Target, a bacterial DinB-like domain-containing protein: MTTLTEFLRQALRNQHSMIDQAVRELSTEQLHRVPPDTGANHIGFTLWHYVRTEDNVVQFILQDRKPTVWIEGGYHERFGLDRIAQGTGMSTADAHALRLPSIDQWMAYQRAVWQATDAYCSSLDDQALERTVRIVPFGEIPVRQALGTICLTHGHAHLGEICVLRVLQGLPSSLI

Starting design, a 64-residue minibinder: MRVRVIVRRRDGDEVRDEVYDLDLDNEDDAQAVSLLPRPTREEDGVPVATYRQGPNVVVIVVLR

Here is the predicted structure of the unmutated complex.
Amino acid sequence: MTTLTEFLRQALRNQHSMIDQAVRELSTEQLHRVPPDTGANHIGFTLWHYVRTEDNVVQFILQDRKPTVWIEGGYHERFGLDRIAQGTGMSTADAHALRLPSIDQWMAYQRAVWQATDAYCSSLDDQALERTVRIVPFGEIPVRQALGTICLTHGHAHLGEICVLRVLQGLPSSLI
Amino acid sequence: MRVRVIVRRRDGDEVRDEVYDLDLDNEDDAQAVSLLPRPTREEDGVPVATYRQGPNVVVIVVLR
Repeated sequence: MTTLTEFLRQALRNQHSMIDQAVRELSTEQLHRVPPDTGANHIGFTLWHYVRTEDNVVQFILQDRKPTVWIEGGYHERFGLDRIAQGTGMSTADAHALRLPSIDQWMAYQRAVWQATDAYCSSLDDQALERTVRIVPFGEIPVRQALGTICLTHGHAHLGEICVLRVLQGLPSSLI
Repeated sequence: MRVRVIVRRRDGDEVRDEVYDLDLDNEDDAQAVSLLPRPTREEDGVPVATYRQGPNVVVIVVLR
């Protein structure tokens, strides 16, 4: 019988695998191509925003101020990116100006975050999922909701966005 | 950068505010509210960010 913890862990693994497939062979040019006349952000911004959010939630918020993978691994310094930001409400101009390193360097960070998320989920039981944490601006919510909405649902929304951005520059969607 | 974050929550006819006085130059404070937009001082003339979190929650960020 599949537990809720096992369901969430497997759903996150599947979502991580789908994003990995969508981006692992992209060039630096493809990562940062802004579709003309759409108002969209580029794939690089979308990846940075999504992965930074998961890292902050799982490490700092859910684990009582544990250092993020971003800070602990010195990725902000190596990539020349902001130490704290994760992009919510960032202007279009700033989002378009954001530059990730090569996809291989970015993937090293991204996969480290996903490994840390998986390790955290493997330590949980169903009782731990019902523990509440305070998350500005959501208030007190259970761990299962933080993982299920801010990580899983949020990640799938950005996967869909990435797949559209691929199509807008002449690549296959990657979803199918 | 010192901020006051007001999370205004409507519950039926009742409105409640949760208020956080934070310093965004403090890394713990900055990480705790990283899900919020950062206020932009130059474009508003008044250092406020306001947004909705669903139909019943308004978040107001004020520089102080």

The site on the target includes a helical surface around N56 and F60, nearby R65, a loop from R83 to S91, and a largely hydrophobic stretch from R134 to G139. The binder meets it with its first helix, the following loop and several strands. All structures and binding outcomes here are computed predictions, with nothing measured experimentally.

Each trial makes swaps in the parent sequence, the best binder so far. Swaps carry forward only when predicted binding improves.

Q: Binder Q31 rests against target F60 and I84 and has a backbone hydrogen bond with N56. Binder V5 and A32 graze target V136, and A32 also brushes target F60. True or false: V5E/Q31H/A32L costs the binder some predicted binding.

A: True, a great deal is lost. No reliable pose emerges, so the new contacts are unknown. Histidine may fit poorly, leucine may crowd the interface, or the new charge may unsettle the binder's first strand.

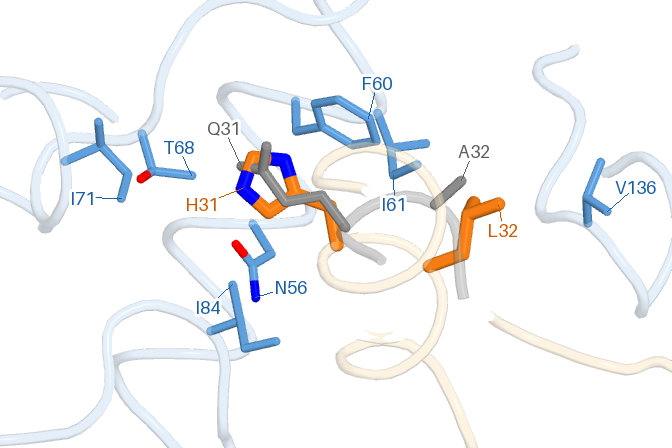
Q31H and A32L near target N56, F60, I84 and V136, with old side chains gray, new ones orange and target residues blue. In every panel, a dashed line is a polar contact in that particular model; the text goes by what most predictions agree on, which may be fewer bonds.

Q: In the binder's helix, D28 forms a salt bridge with target R65 and lies against F60, which binder A32 only skims. Would D28Y/A32W be expected to bind less well than the parent sequence?

A: Yes, far less well, and its placement is uncertain. Tyrosine cannot supply the charge for the salt bridge, and two large rings may overfill the space beside target F60.

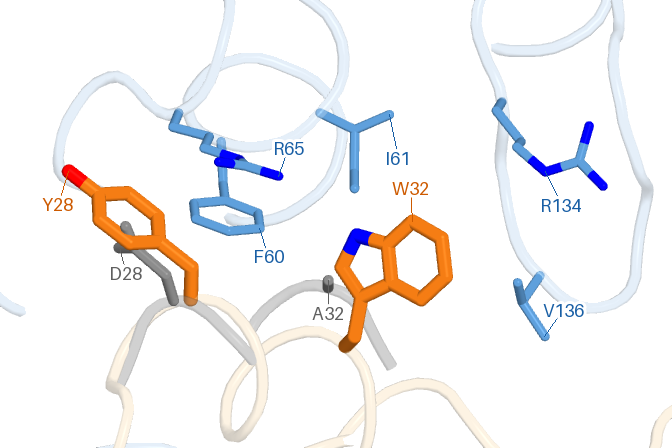
D28Y and A32W with target F60, R65 and V136.

Q: Binder V7 grazes target V136 and P137, binder E18 pairs with target R134, and binder A30 sits against target I84. How does V7P/E18D/A30V bind compared with the parent sequence?

A: It is predicted to bind more weakly, with no dependable pose. Proline lacks the backbone amide hydrogen used in strand pairing, so V7P may disturb the sheet, though the other swaps could contribute.

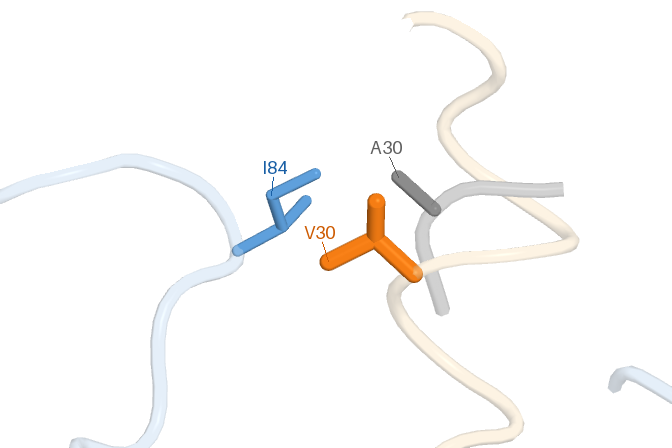
A30V beside target I84.

Q: Binder E18 and E27 form salt bridges with target R134 and R83 respectively, while binder Y20, on the second strand, covers target V136. State whether E18D/Y20Q/E27D is favourable or unfavourable for predicted binding.

A: Neither; it looks neutral. Both shorter acids keep their salt bridges, suggesting that charge matters more than reach here. Binder Q20 hardly meets target V136, and binder L35 leaves target F138, at no evident net cost.

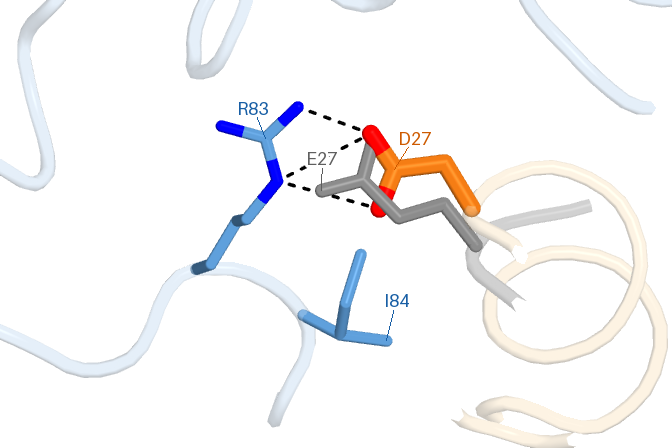
E27D with target R83 and I84.

Q: In the binder's loop, S34 hydrogen-bonds to target N56 and, through a backbone bond, Q86. Binder P37 brushes target T88 and G89. Is it true, as my colleague thinks, that S34E/P37G binds more poorly than the parent sequence?

A: Yes, the prediction agrees with your colleague. Without a trustworthy pose the cause is uncertain: glutamate may be costly to bury, or glycine may loosen the loop.

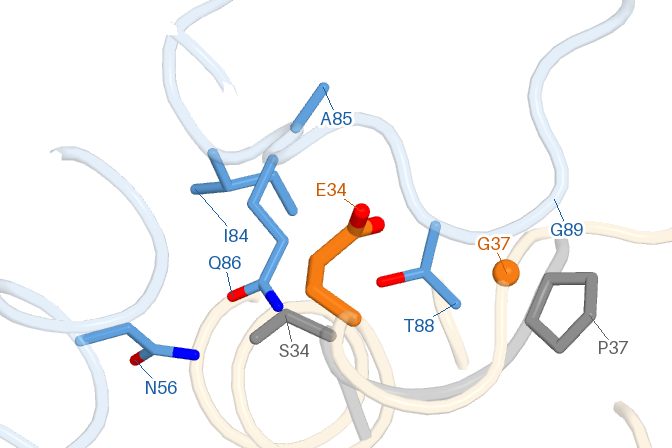
S34E and P37G with target N56, Q86, T88 and G89.

Q: Binder Q31 contacts target N56, F60 and I84, while binder V33 and L35 lean on target V136 and F138 respectively. Is predicted binding preserved, improved or reduced following Q31D/V33S/L35Y?

A: Greatly reduced, and the binder finds no convincing position. All three side chains become more polar, which probably suits these hydrophobic neighbours poorly.

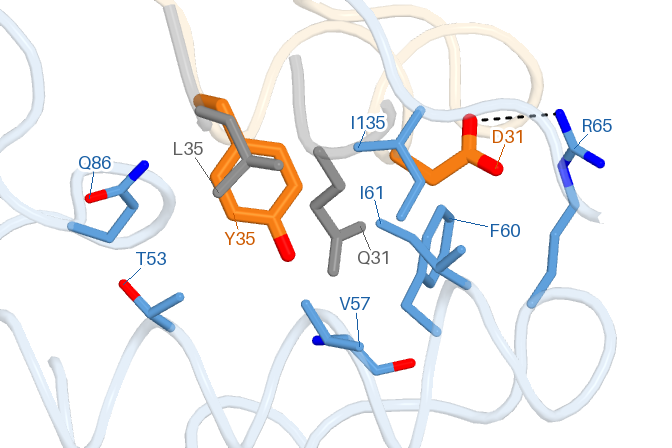
Q31D and L35Y with target T53, F60, Q86 and I135.

Q: Q31F/V33W/L35N replaces the same binder residues, which touch target F60, V136 and F138 respectively. True or false: this costs some predicted binding.

A: True, binding is expected to weaken, and the pose is again unresolved. The aromatic rings may be too bulky, while asparagine gives up leucine's nonpolar surface.

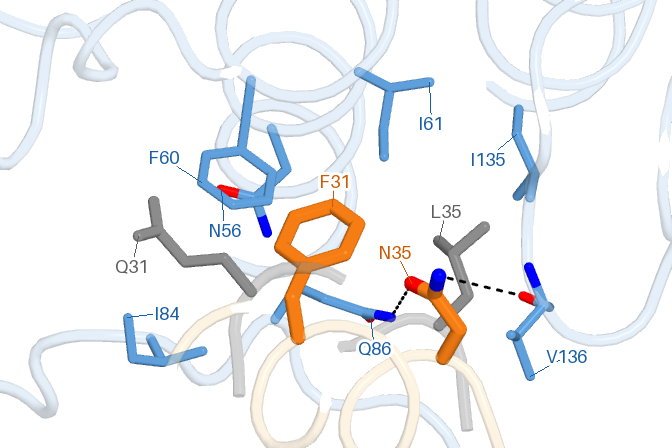
Q31F and L35N with target N56, F60, I84 and I135.

Q: Binder Y20 lies against target V136, and binder Q31 against target F60 and I84. Would Y20P/Q31G be expected to bind less well than the parent sequence?

A: Yes, much less well, with no clear bound arrangement. Proline in a strand and glycine in a helix both tend to destabilise structure, so the fold may suffer along with the contacts.

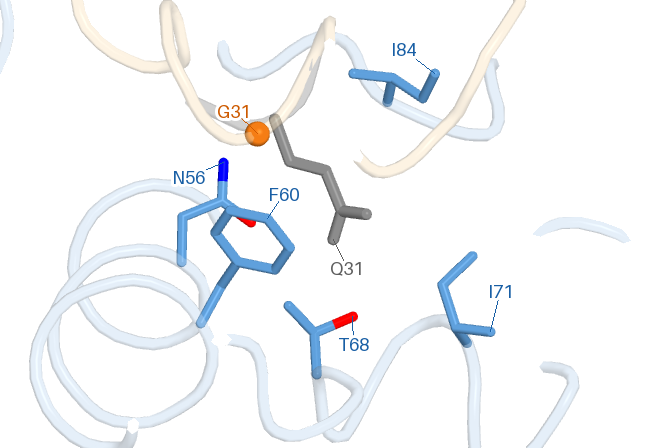
Q31G with target N56, F60 and I84.

Q: Binder Y20 and L36 both contact target V136. Binder L36 also meets target P137, which binder Y51 just reaches. Describe how Y20A/L36R/Y51F binds compared with the parent sequence.

A: It is predicted to bind more weakly. Binder A20 has no stable contact, and R36 lies against target H49. Binder L22 gains target V136, and binder L24 and V33 gain target T88, but the Q31 bond to target N56 and the L35 contact with target F138 disappear. Removing two nonpolar supports may shift the binder into a poorer fit.

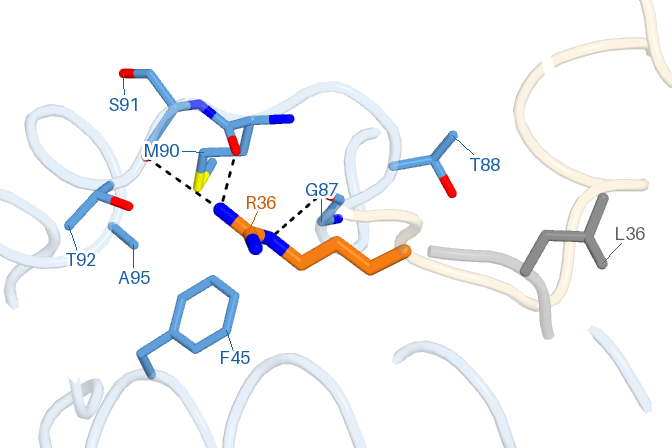
L36R near target G87, T88 and M90, with the old binder laid onto the new pose.

Q: Binder R9, on the first strand, hydrogen-bonds to the backbone of target P137, and binder V33 rests on target V136. Is R9I/V33R favourable or unfavourable for predicted binding?

A: Strongly unfavourable, and the new contacts cannot be assigned reliably. Isoleucine's side chain cannot donate that hydrogen bond, and arginine puts a charge against a hydrophobic patch; either could explain the loss.

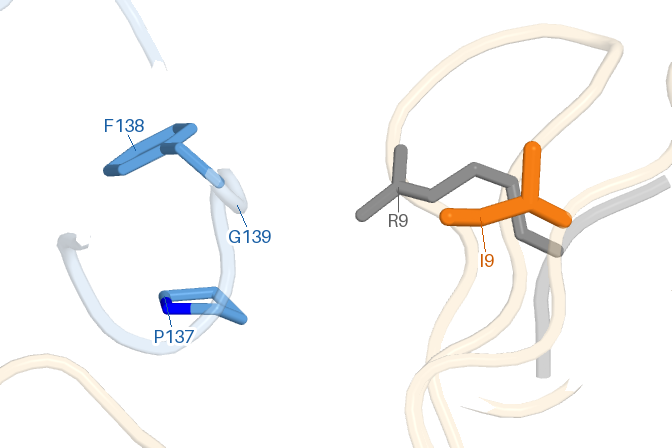
R9I with target P137, F138 and G139.

Q: Binder A32 lightly touches target F60 and V136, and binder S34 bonds to target N56 and Q86. My colleague expects A32V/S34L to bind more poorly than the parent sequence. What is your opinion?

A: Predicted binding is comparable. Binder V32 meets target F60, binder L34 meets target T53, Q86 and I135, and both pair their backbones with target V136. Binder E27 and A30, however, lose packing against target R83 and I84, so gains and losses may cancel.

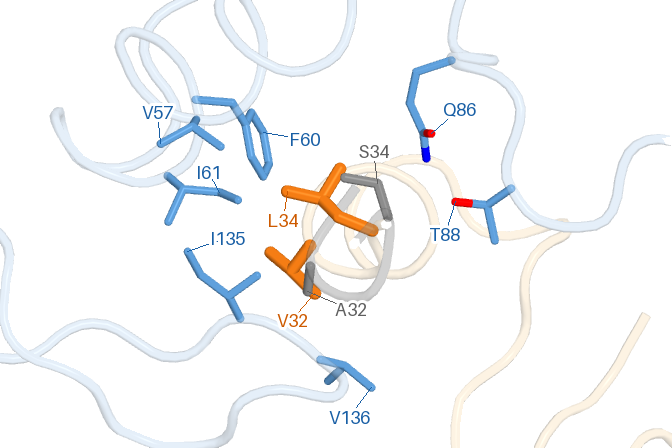
A32V and S34L near target F60, Q86, I135 and V136, with the old binder laid onto the new pose.

Q: Binder S34 has polar contacts with target N56 and Q86, while binder Q53, on the fourth strand, lies over target P137 and F138. Is predicted binding preserved, improved or reduced following S34V/Q53L?

A: Improved, and this becomes the parent sequence. Binder V34 nestles among target T53, I135, F138 and I150 and pairs its backbone with V136. Binder L53 keeps glutamine's partners, though Q31 loses its bond to target N56. Better hydrophobic matching is the likely reason, but neither swap can be credited alone.

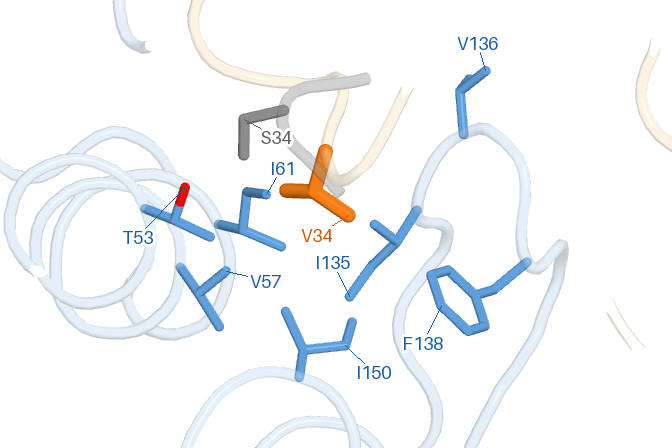
S34V among target T53, I135, F138 and I150, with the old binder laid onto the new pose.

Q: Binder L35 now touches target F138 and H154, and binder R38 hydrogen-bonds to the backbone of target M90. True or false: L35F/R38Q costs some predicted binding.

A: False; it is retained, and the parent sequence stays. Binder F35 and Q38 merely graze target T88 and G89 respectively. The contacts do not explain why so little changes.

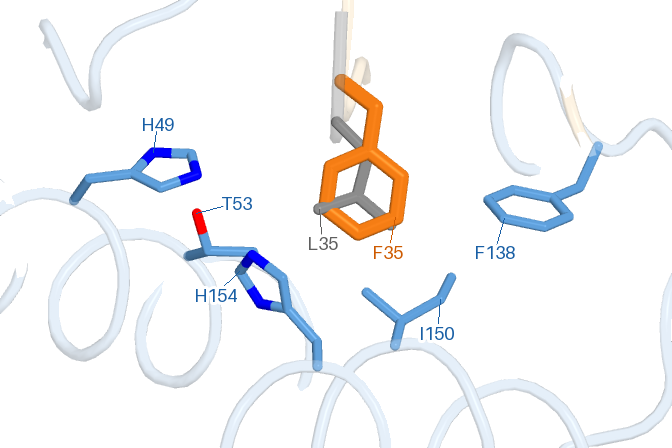
L35F with target H49, F138 and H154.

Q: In the parent sequence, binder V5 sits against target V136, and binder Q31 against target N56 and F60. Would V5I/Q31L be expected to bind less well?

A: Yes, less well. Both new residues keep the same partners, so the contacts offer no explanation. Glutamine's polar tip may suit this spot better, or isoleucine may strain the strand's packing.

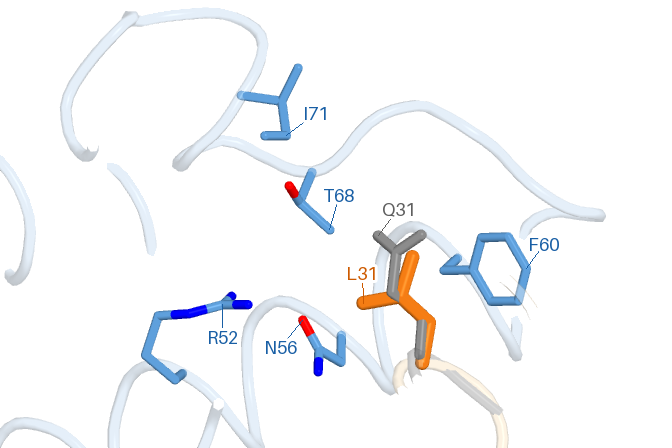
Q31L with target N56, F60 and I71.

Q: Binder V34 occupies the pocket of target T53, I135, F138 and I150, and binder Y51 skims target P137. Describe how V34K/Y51N binds compared with the parent sequence.

A: It is predicted to bind more weakly. Binder K34 hydrogen-bonds to target N56 and Q86 but gives up F138 and I150. Binder N51 makes no lasting contact, and V33 loses a backbone bond to target Q86. The new bonds may not repay the cost of burying a charge, although losing the tyrosine could also matter.

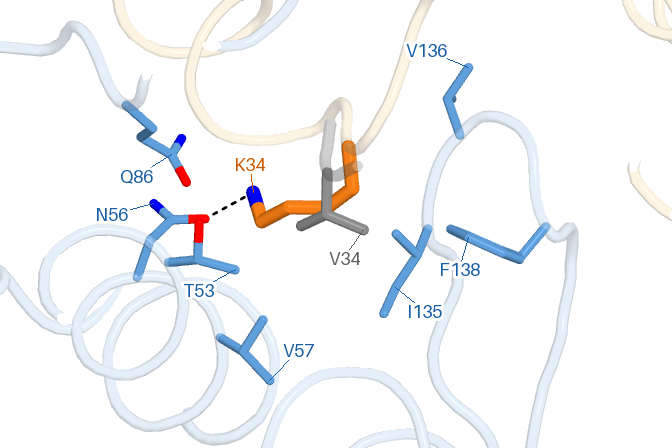
V34K with target T53, N56, Q86 and I135.

Q: Binder D28 contacts target F60 and R65, binder L35 meets target F138 and H154, and binder L36 meets target T88 and P137. State whether D28E/L35P/L36F is favourable or unfavourable for predicted binding.

A: Favourable, and all three swaps are kept. Binder E28 retains the salt bridge with target R65, and binder P35 settles against target H49, Q86 and T88. Binder F36 lies on target T88 and pairs its backbone with G89. Binder R38 also bonds to target G89, and Q31 regains its bond to target N56, while binder V5 and V34 lose packing with target V136 and I135 respectively. Proline may hold the binder's loop against the target's, but its effect is not isolated.

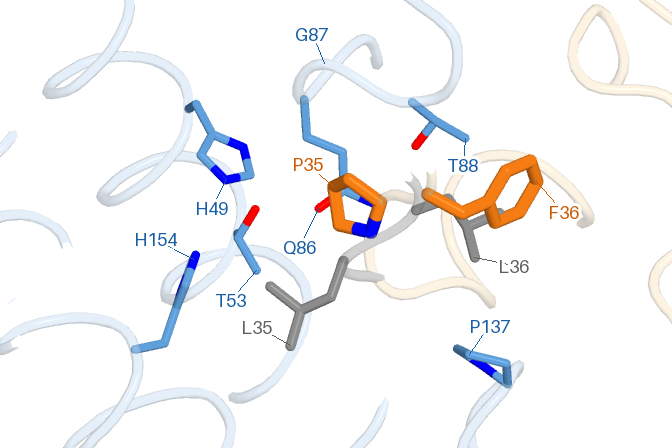
L35P and L36F with target H49, Q86, T88 and P137.

The best design overall carries D28E/S34V/L35P/L36F/Q53L. It is predicted to bind far better than the start, with moderate confidence in its modelled interface.

Final sequence: MRVRVIVRRRDGDEVRDEVYDLDLDNEEDAQAVVPFPRPTREEDGVPVATYRLGPNVVVIVVLR

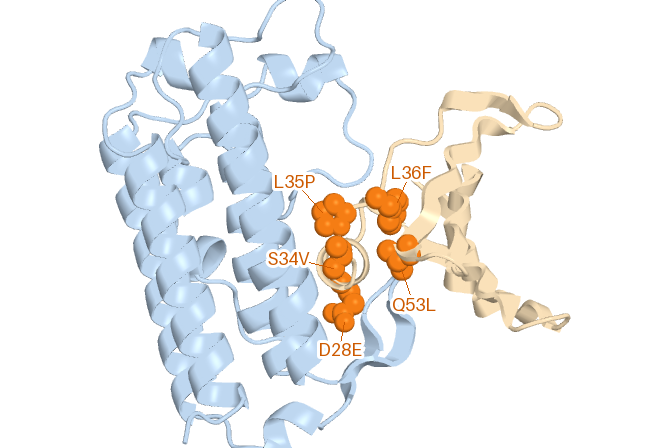
The whole final complex, with the target pale blue, the binder pale orange and side chains that differ from the start as orange spheres.

The predictions favour a binder whose residues 31 to 36 make backbone hydrogen bonds with target N56, Q86, G89 and V136. Because the swaps come in groups, preferences at single positions remain inferences. Binder position 34 appears to want a compact hydrophobic side chain facing target F138 and I150, accompanied by leucine at binder position 53 over target P137 and F138. Binder P35 and F36 together suit the surface around target T88.

The predictions also favour acids of either length at binder positions 27 and 28, facing target R83 and R65. Binder Q31 and V33 are worth keeping, since every variant replacing either fares worse, and R9 supplies a hydrogen bond to the target's backbone. They argue against charges at binder positions 33, 34 and 36, side chains larger than valine at 32, and proline within the binder's strands.